# Edits to a nanobody directed at toxin Y4kP

The target is the bacterial toxin Y4kP: MKIVWSRKALGDLSAIRAYIARDNPAAARRMVLHLVETLETTLPGAPHIGRPGRIFGTREFVVTGTPYLVPYRVQNETIHLLRLYHGARRWPDAL

The starting nanobody, numbered sequentially along the chain, is: DVQLQASGGGSVQAGGSLRLSCVASQNISSLALIGWYRQVPGSQRERVALIVIGLTFYAGSVEGRFTISRDNAKNSIYLQMNNLKPEDSAVYYCRASQGGEYWGQGTQVTVSS

Predicted structure:
Amino acid sequence: MKIVWSRKALGDLSAIRAYIARDNPAAARRMVLHLVETLETTLPGAPHIGRPGRIFGTREFVVTGTPYLVPYRVQNETIHLLRLYHGARRWPDAL
Amino acid sequence: DVQLQASGGGSVQAGGSLRLSCVASQNISSLALIGWYRQVPGSQRERVALIVIGLTFYAGSVEGRFTISRDNAKNSIYLQMNNLKPEDSAVYYCRASQGGEYWGQGTQVTVSS
Repeated sequence: MKIVWSRKALGDLSAIRAYIARDNPAAARRMVLHLVETLETTLPGAPHIGRPGRIFGTREFVVTGTPYLVPYRVQNETIHLLRLYHGARRWPDAL
Repeated sequence: DVQLQASGGGSVQAGGSLRLSCVASQNISSLALIGWYRQVPGSQRERVALIVIGLTFYAGSVEGRFTISRDNAKNSIYLQMNNLKPEDSAVYYCRASQGGEYWGQGTQVTVSS
């Protein structure tokens, strides 16, 4: 099953990298690769592994070993990554 | 819709070099996930090189030998492949993800010993 990174999800990933890199650039790099690899190896094989999302029609996957939660939608045999949020942060009612 | 056109494959002796090119029909965002993948018949397509949010990553088997790059002015993605080995023989596909998921048609690389 294919994965599509939305522009907002890529922007969120960039913000995550920038935040961590302020204190530890090497950790920021490792986090980026970990998030990308985990999403791209896990979701195509188990597209319904995420819990039902707070927004109708979406699912939410927590990336193991991180505080990050990934809202996504499965549509037309394609996984759409919508956002990457820190799990402790409030995020909008609409994605 | 973005279309990707891959080229630059061919036959080369072990130790040789090739440069793969992939031209996009539209601008590729600086934040886009772009990469090169390869596949031999009967195997899963594997990631070779990736640029995501300006960071580059390589498969362990190609690190130090391959370099991914991009030229935004030419809407192009490149893979410079040096010190090629027979194990590098595969069809190579370029990829871009930026609100959609786009793949090139593939270009064959054959490395003879």

Every structure and binding outcome described here is computed, not measured.

1. The binder edits F57->D in CDR2 and G99->F in CDR3 together decrease predicted affinity, so the starting design remains the reference, the best design so far and the basis of each mutant. F57 lies against target R29, V32 and L33, whereas D57 forms a salt bridge with R29, keeps L33 and loses V32. F99 preserves the backbone hydrogen bond to target W5 and reaches S6 and R7, while binder L55 gains target R29. Lost nonpolar contact may outweigh these additions, but neither edit is isolated.

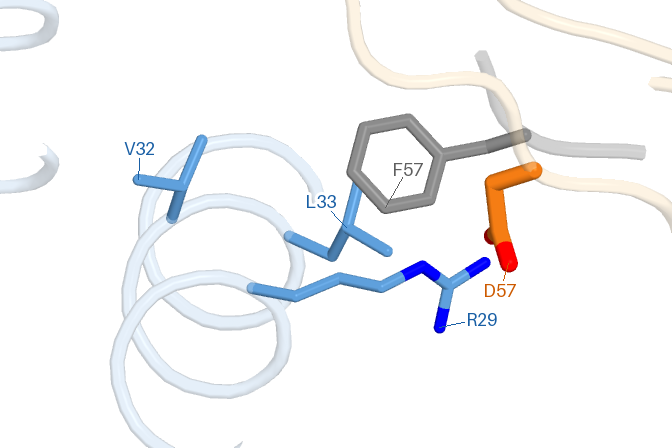
F57->D beside target R29, V32 and L33, with the old side chain gray, the new one orange and target residues blue. These views use one predicted model apiece and draw its polar contacts as dashes; the text goes by what most predictions agree on, which may be fewer bonds.

2. With G100->S in CDR3, the mutant underperforms greatly in silico. Glycine and serine both only graze target V4, so the contacts do not explain the drop. The loop may need a backbone conformation that glycine adopts more readily than other residues.

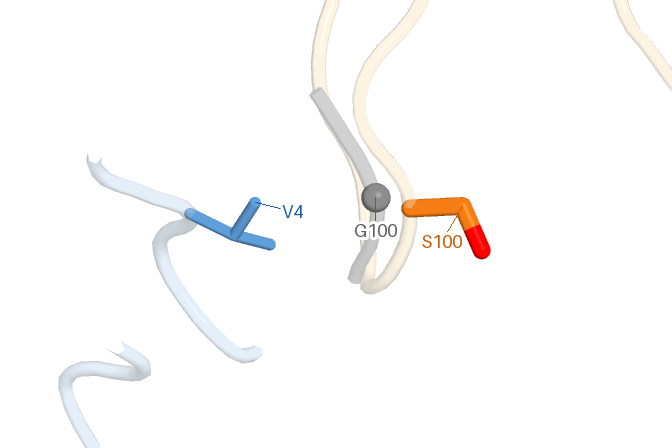
G100->S next to target V4.

3. Q98->S in CDR3 has a negative predicted effect. Glutamine lightly touches target W5, R7 and L10, and the shorter serine no longer reaches R7. Binder A32 settles against target L10, but binder S97 loses its hydrogen bond to the target W5 backbone, suggesting that Q98 helps position its neighbor.

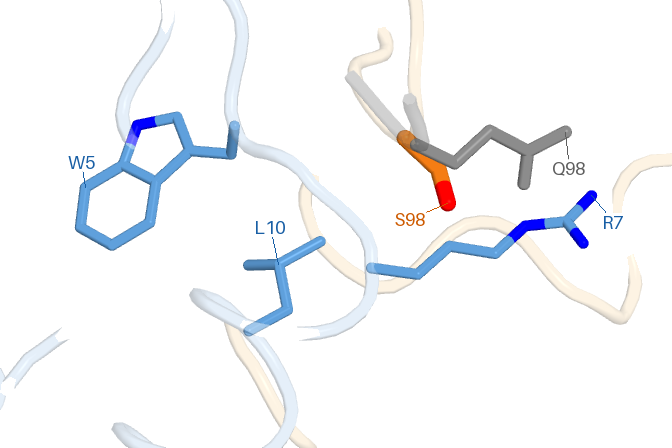
Q98->S with target W5, R7 and L10.

4. G99->D leaves predicted affinity about unchanged and is not carried forward. Aspartate retains the backbone bond to target W5, contacts S6, and engages R7 through a salt bridge and a hydrogen bond to its backbone. The cost of removing water from the charged groups may cancel the gain.

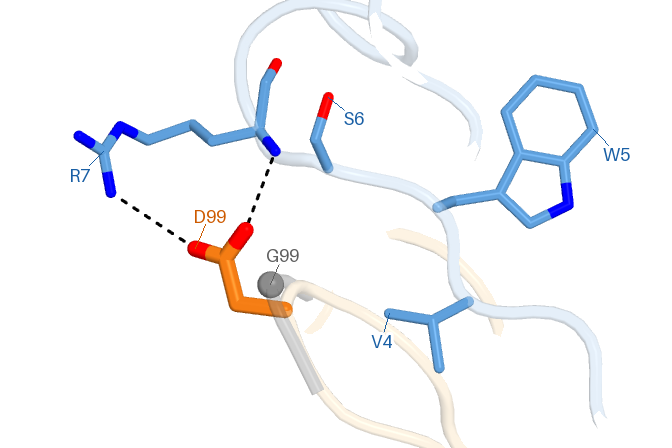
G99->D alongside target V4, W5, S6 and R7.

5. Combining L33->F in CDR1 with G99->N is about neutral by the score, and the reference stands. Binder L33 rests on target W5, and the larger phenylalanine also reaches L10 and V36. N99 keeps the backbone bond to target W5 and adds a hydrogen bond to the R7 backbone, while binder E101 bonds to the target I3 backbone. The broader interface brings no net advantage.

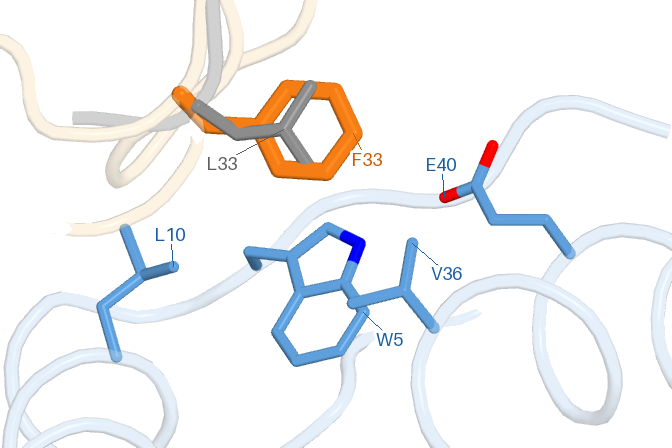
Binder L33->F among target W5, L10, V36 and E40.

6. With S97->K and G100->R in CDR3, the modelled interface deteriorates sharply. K97 exchanges serine's hydrogen bond to the target W5 backbone for a salt bridge with target E40. R100 replaces a faint contact with target V4 by a positive charge near target K2, which is probably repulsive. The pose shifts: binder L33 and G99 lose their hold on target W5, and binder R95 loses its salt bridge to E40. Either edit could be responsible.

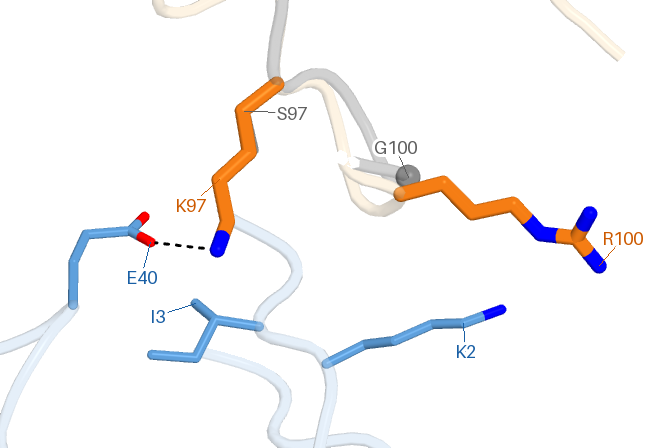
S97->K and G100->R near target K2, I3 and E40, with the old binder overlaid on the new pose.

7. L31->I in CDR1 performs on a par with the reference in silico and is not retained. Leucine only brushes target L10, and isoleucine makes no lasting contact. Although binder S97 loses its hydrogen bond to target W5, position 31 itself appears peripheral.

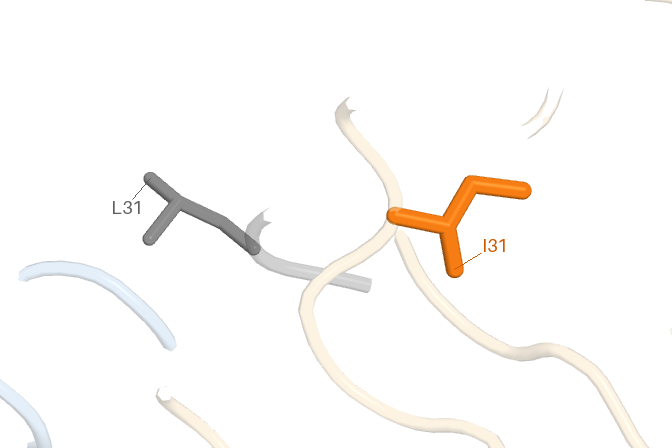
L31->I, with the old binder overlaid on the new pose and no target residue near enough to draw.

8. Predicted affinity decreases steeply with L55->W in CDR2. Leucine fits against target R17 and V32, whereas the tryptophan mutant cannot be placed reliably on the target. The indole may be too bulky for this site, but there are no dependable new contacts to confirm it.

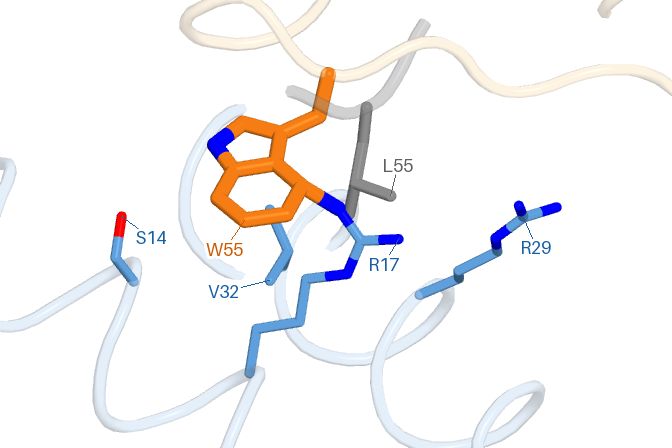
L55->W with target S14, R17, R29 and V32.

9. I53->V in CDR2 increases predicted affinity, and this mutant becomes the reference. Isoleucine contacts target L13, S14, R17 and V32, all in helices. Valine stays against L13, S14 and V32 and now engages R17 through a backbone hydrogen bond, while binder L55 gains target R29. A side chain shorter by one carbon may let the loop seat better while remaining nonpolar.

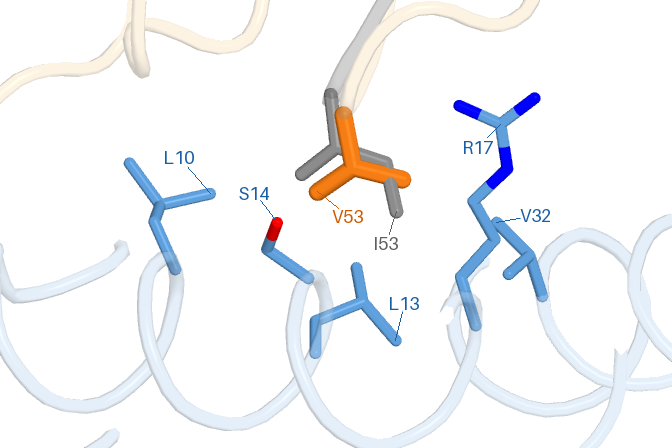
I53->V among target L10, L13, S14, R17 and V32.

10. The mutant carrying L31->V and F57->Y is inferior to the new reference by the score. V31 gives up a marginal contact with target L10. Where F57 sits firmly on target R29, V32 and L33, Y57 only skims R29, L33 and E37. Binder V53 loses target V32, although binder Q98 moves against target R7 and L10. Looser CDR2 packing is a plausible cause, but this pair alone cannot establish it.

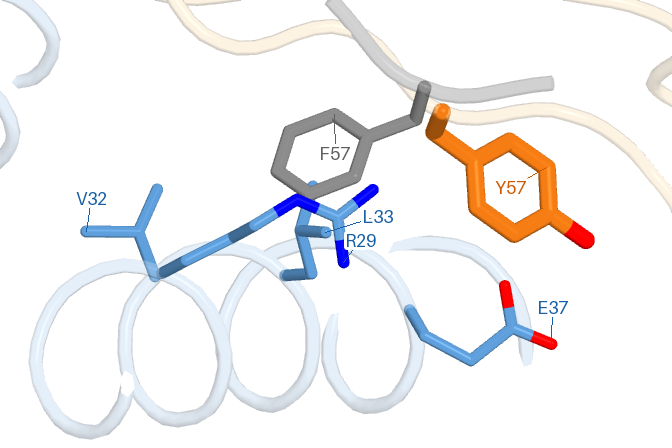
F57->Y beside target R29, V32, L33 and E37.

11. The predicted effect of G54->S in CDR2 is negligible, so glycine stays. Its weak contact with target R17 disappears with serine, while binder V53 comes to rest against R17. This position seems to tolerate a small side chain without using it.

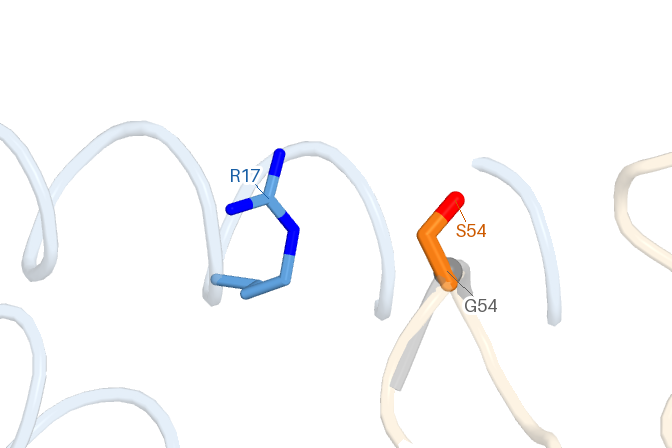
G54->S near target R17.

12. S97->H underperforms the reference in silico. Histidine retains the hydrogen bond to the target W5 backbone and presses against V4 and W5. Binder V52 and V53 also gain target V32 and R17, respectively. These added contacts do not account for the decline.

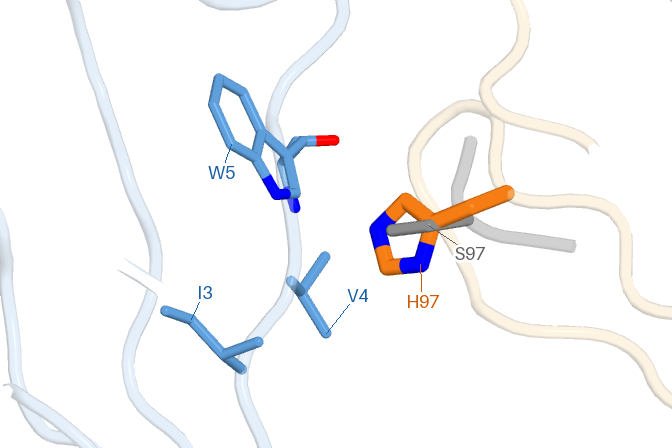
S97->H alongside target I3, V4 and W5.

13. L50->D in CDR2 has a strongly negative predicted effect. Leucine makes only slight contact with target V36, whereas aspartate pairs with target R29 in a different binding pose. A charge here may be incompatible with the original nonpolar surroundings, and the new salt bridge does not compensate.

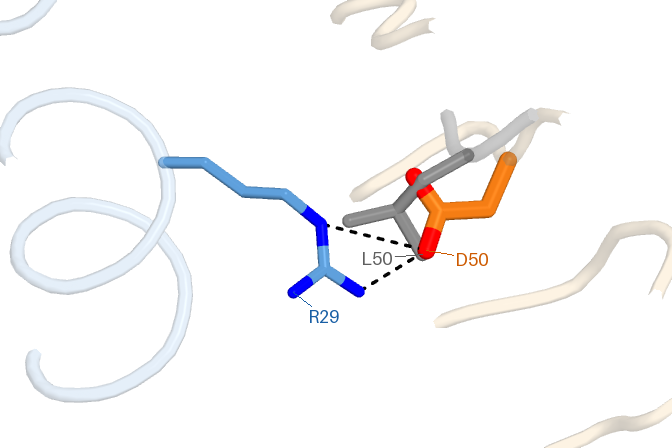
L50->D and target R29, with the old binder overlaid on the new pose.

14. With G99->Q, the modelled interface holds about level and the reference is kept. Glutamine makes the same backbone-to-backbone hydrogen bond with target W5 as glycine. That bond requires no particular side chain, which probably explains why it survives the substitution.

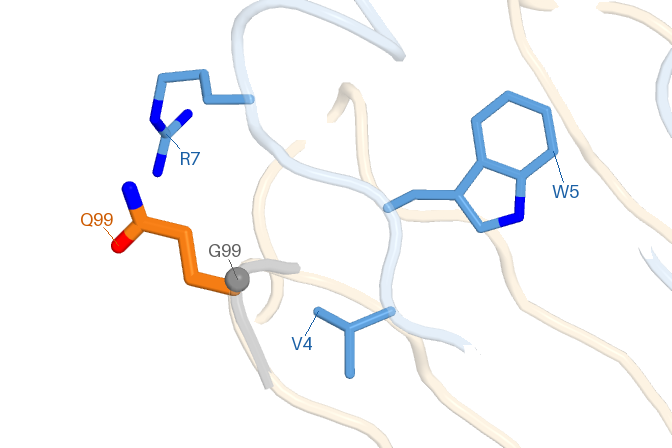
G99->Q with target V4, W5 and R7.

15. A32->D in CDR1 decreases predicted affinity. Alanine scarcely reaches target L10, while aspartate lies directly against it. The closer contact probably carries a cost because leucine offers the carboxylate no polar partner.

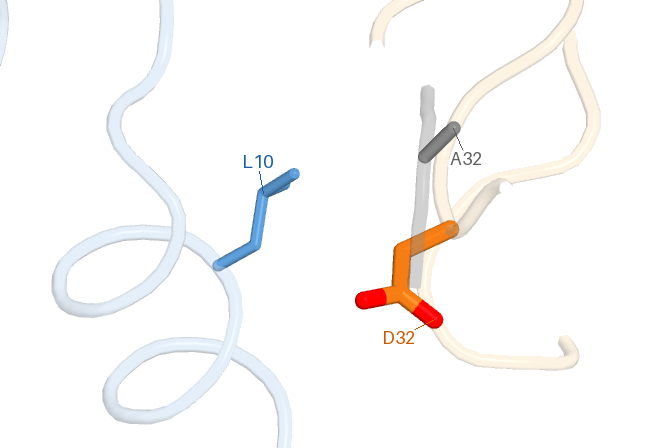
A32->D next to target L10.

16. G100->P is far inferior by the score. The faint contact with target V4 disappears, which seems too little to explain the result. Proline restricts the backbone, and the large declines also seen with serine and with the arginine-containing pair suggest that the loop depends on glycine's conformational freedom.

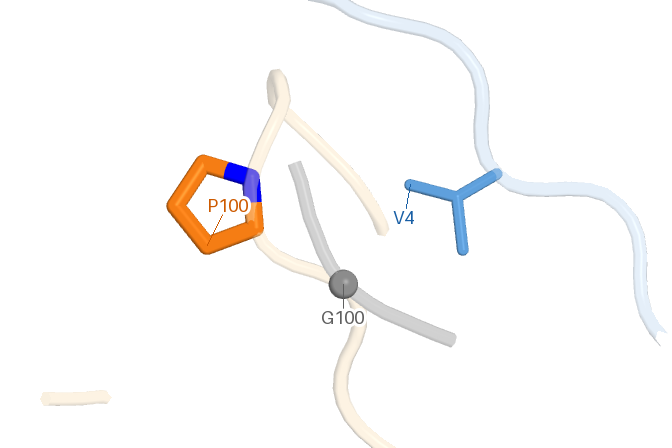
G100->P next to target V4.

17. The modelled interface deteriorates severely when L55->K is paired with F57->W. K55 keeps target R17 but loses R29 and V32. W57 likewise loses both, retaining only target L33, and binder V53 also leaves V32. CDR2 thus releases much of this helical surface, possibly because of the added charge, the added bulk or both.

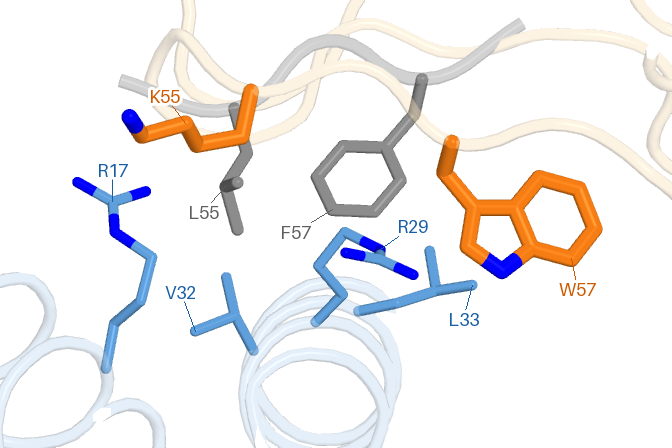
L55->K and F57->W with target R17, R29, V32 and L33.

18. On its own, F57->Y underperforms in silico. Phenylalanine's contacts with target R29, V32 and L33 shrink to a light touch on L33. Binder V53 loses target V32, and binder Q98 gains target R7. The added hydroxyl seems to fit poorly, and this edit could be enough to explain the decline of mutant 10.

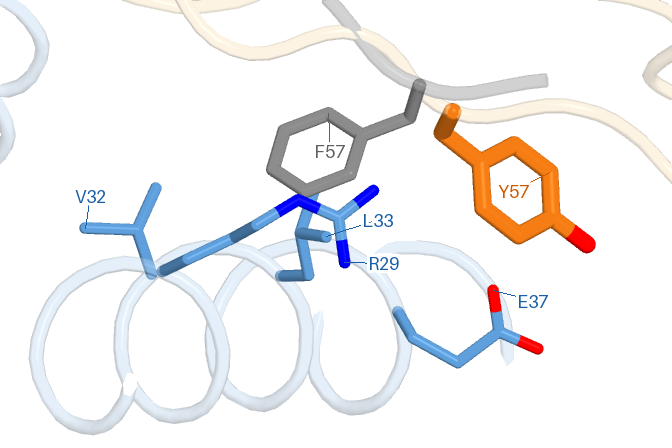
F57->Y with target R29, V32, L33 and E37.

19. Together, F57->T and S97->N improve the modelled interface, and both enter the reference. T57 keeps target L33 but releases R29 and V32, and binder V53 also loses V32. N97 preserves serine's hydrogen bond to the target W5 backbone, adds another to the I3 backbone and rests against W5. The amide's fit to this strand may offset the reduced CDR2 packing, but neither edit is tested alone.

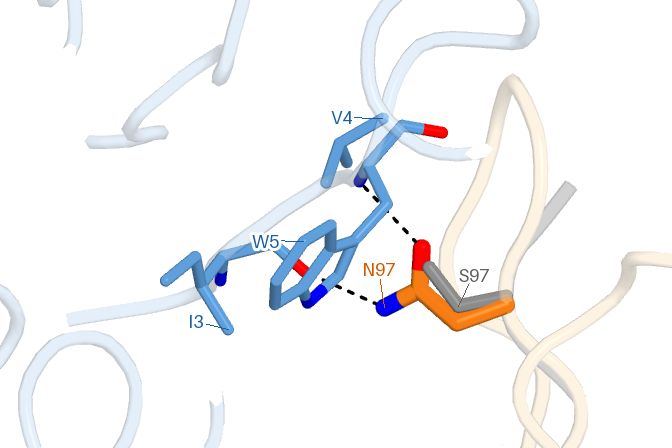
S97->N alongside target I3, V4 and W5.

The best design overall carries I53->V, F57->T and S97->N, outperforms the start in silico and has a confidently predicted interface: DVQLQASGGGSVQAGGSLRLSCVASQNISSLALIGWYRQVPGSQRERVALIVVGLTTYAGSVEGRFTISRDNAKNSIYLQMNNLKPEDSAVYYCRANQGGEYWGQGTQVTVSS

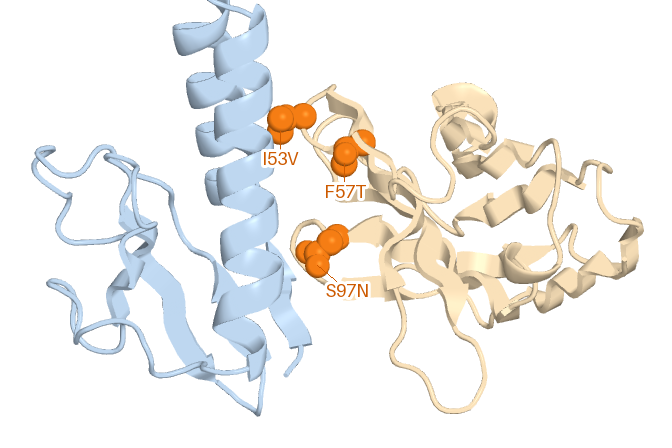
The whole final complex, with the target pale blue, the binder pale orange and side chains that differ from the start as orange spheres.

The predictions favor a binder that hydrogen-bonds to the target's strand and covers its helices with modestly sized side chains. On the strand, binder N97 offers a compact amide to the target I3 and W5 backbones, and position 99 bonds to W5 through its main chain, tolerating several side chains. Binder L33 covers target W5 and E101 meets K2, while the long Q98 reaches target R7 and L10.

On the helices, the favored binder residues are aliphatic: V52 against target V36, V53 against L13 and S14, and L55 against R17, R29, V32 and L33. Binder V53 and T56 add backbone hydrogen bonds to target R17 and R29, and the positive binder R47 and R95 pair with target E37 and E40. Binder position 57 accepts phenylalanine or, at least alongside N97, threonine.

In the binder, the predictions disfavor replacing G100, shortening Q98 to serine, aspartate at 32 or 50, tryptophan at 55, tyrosine at 57 and histidine at 97. An added salt bridge or a broader contact does not by itself ensure higher predicted affinity.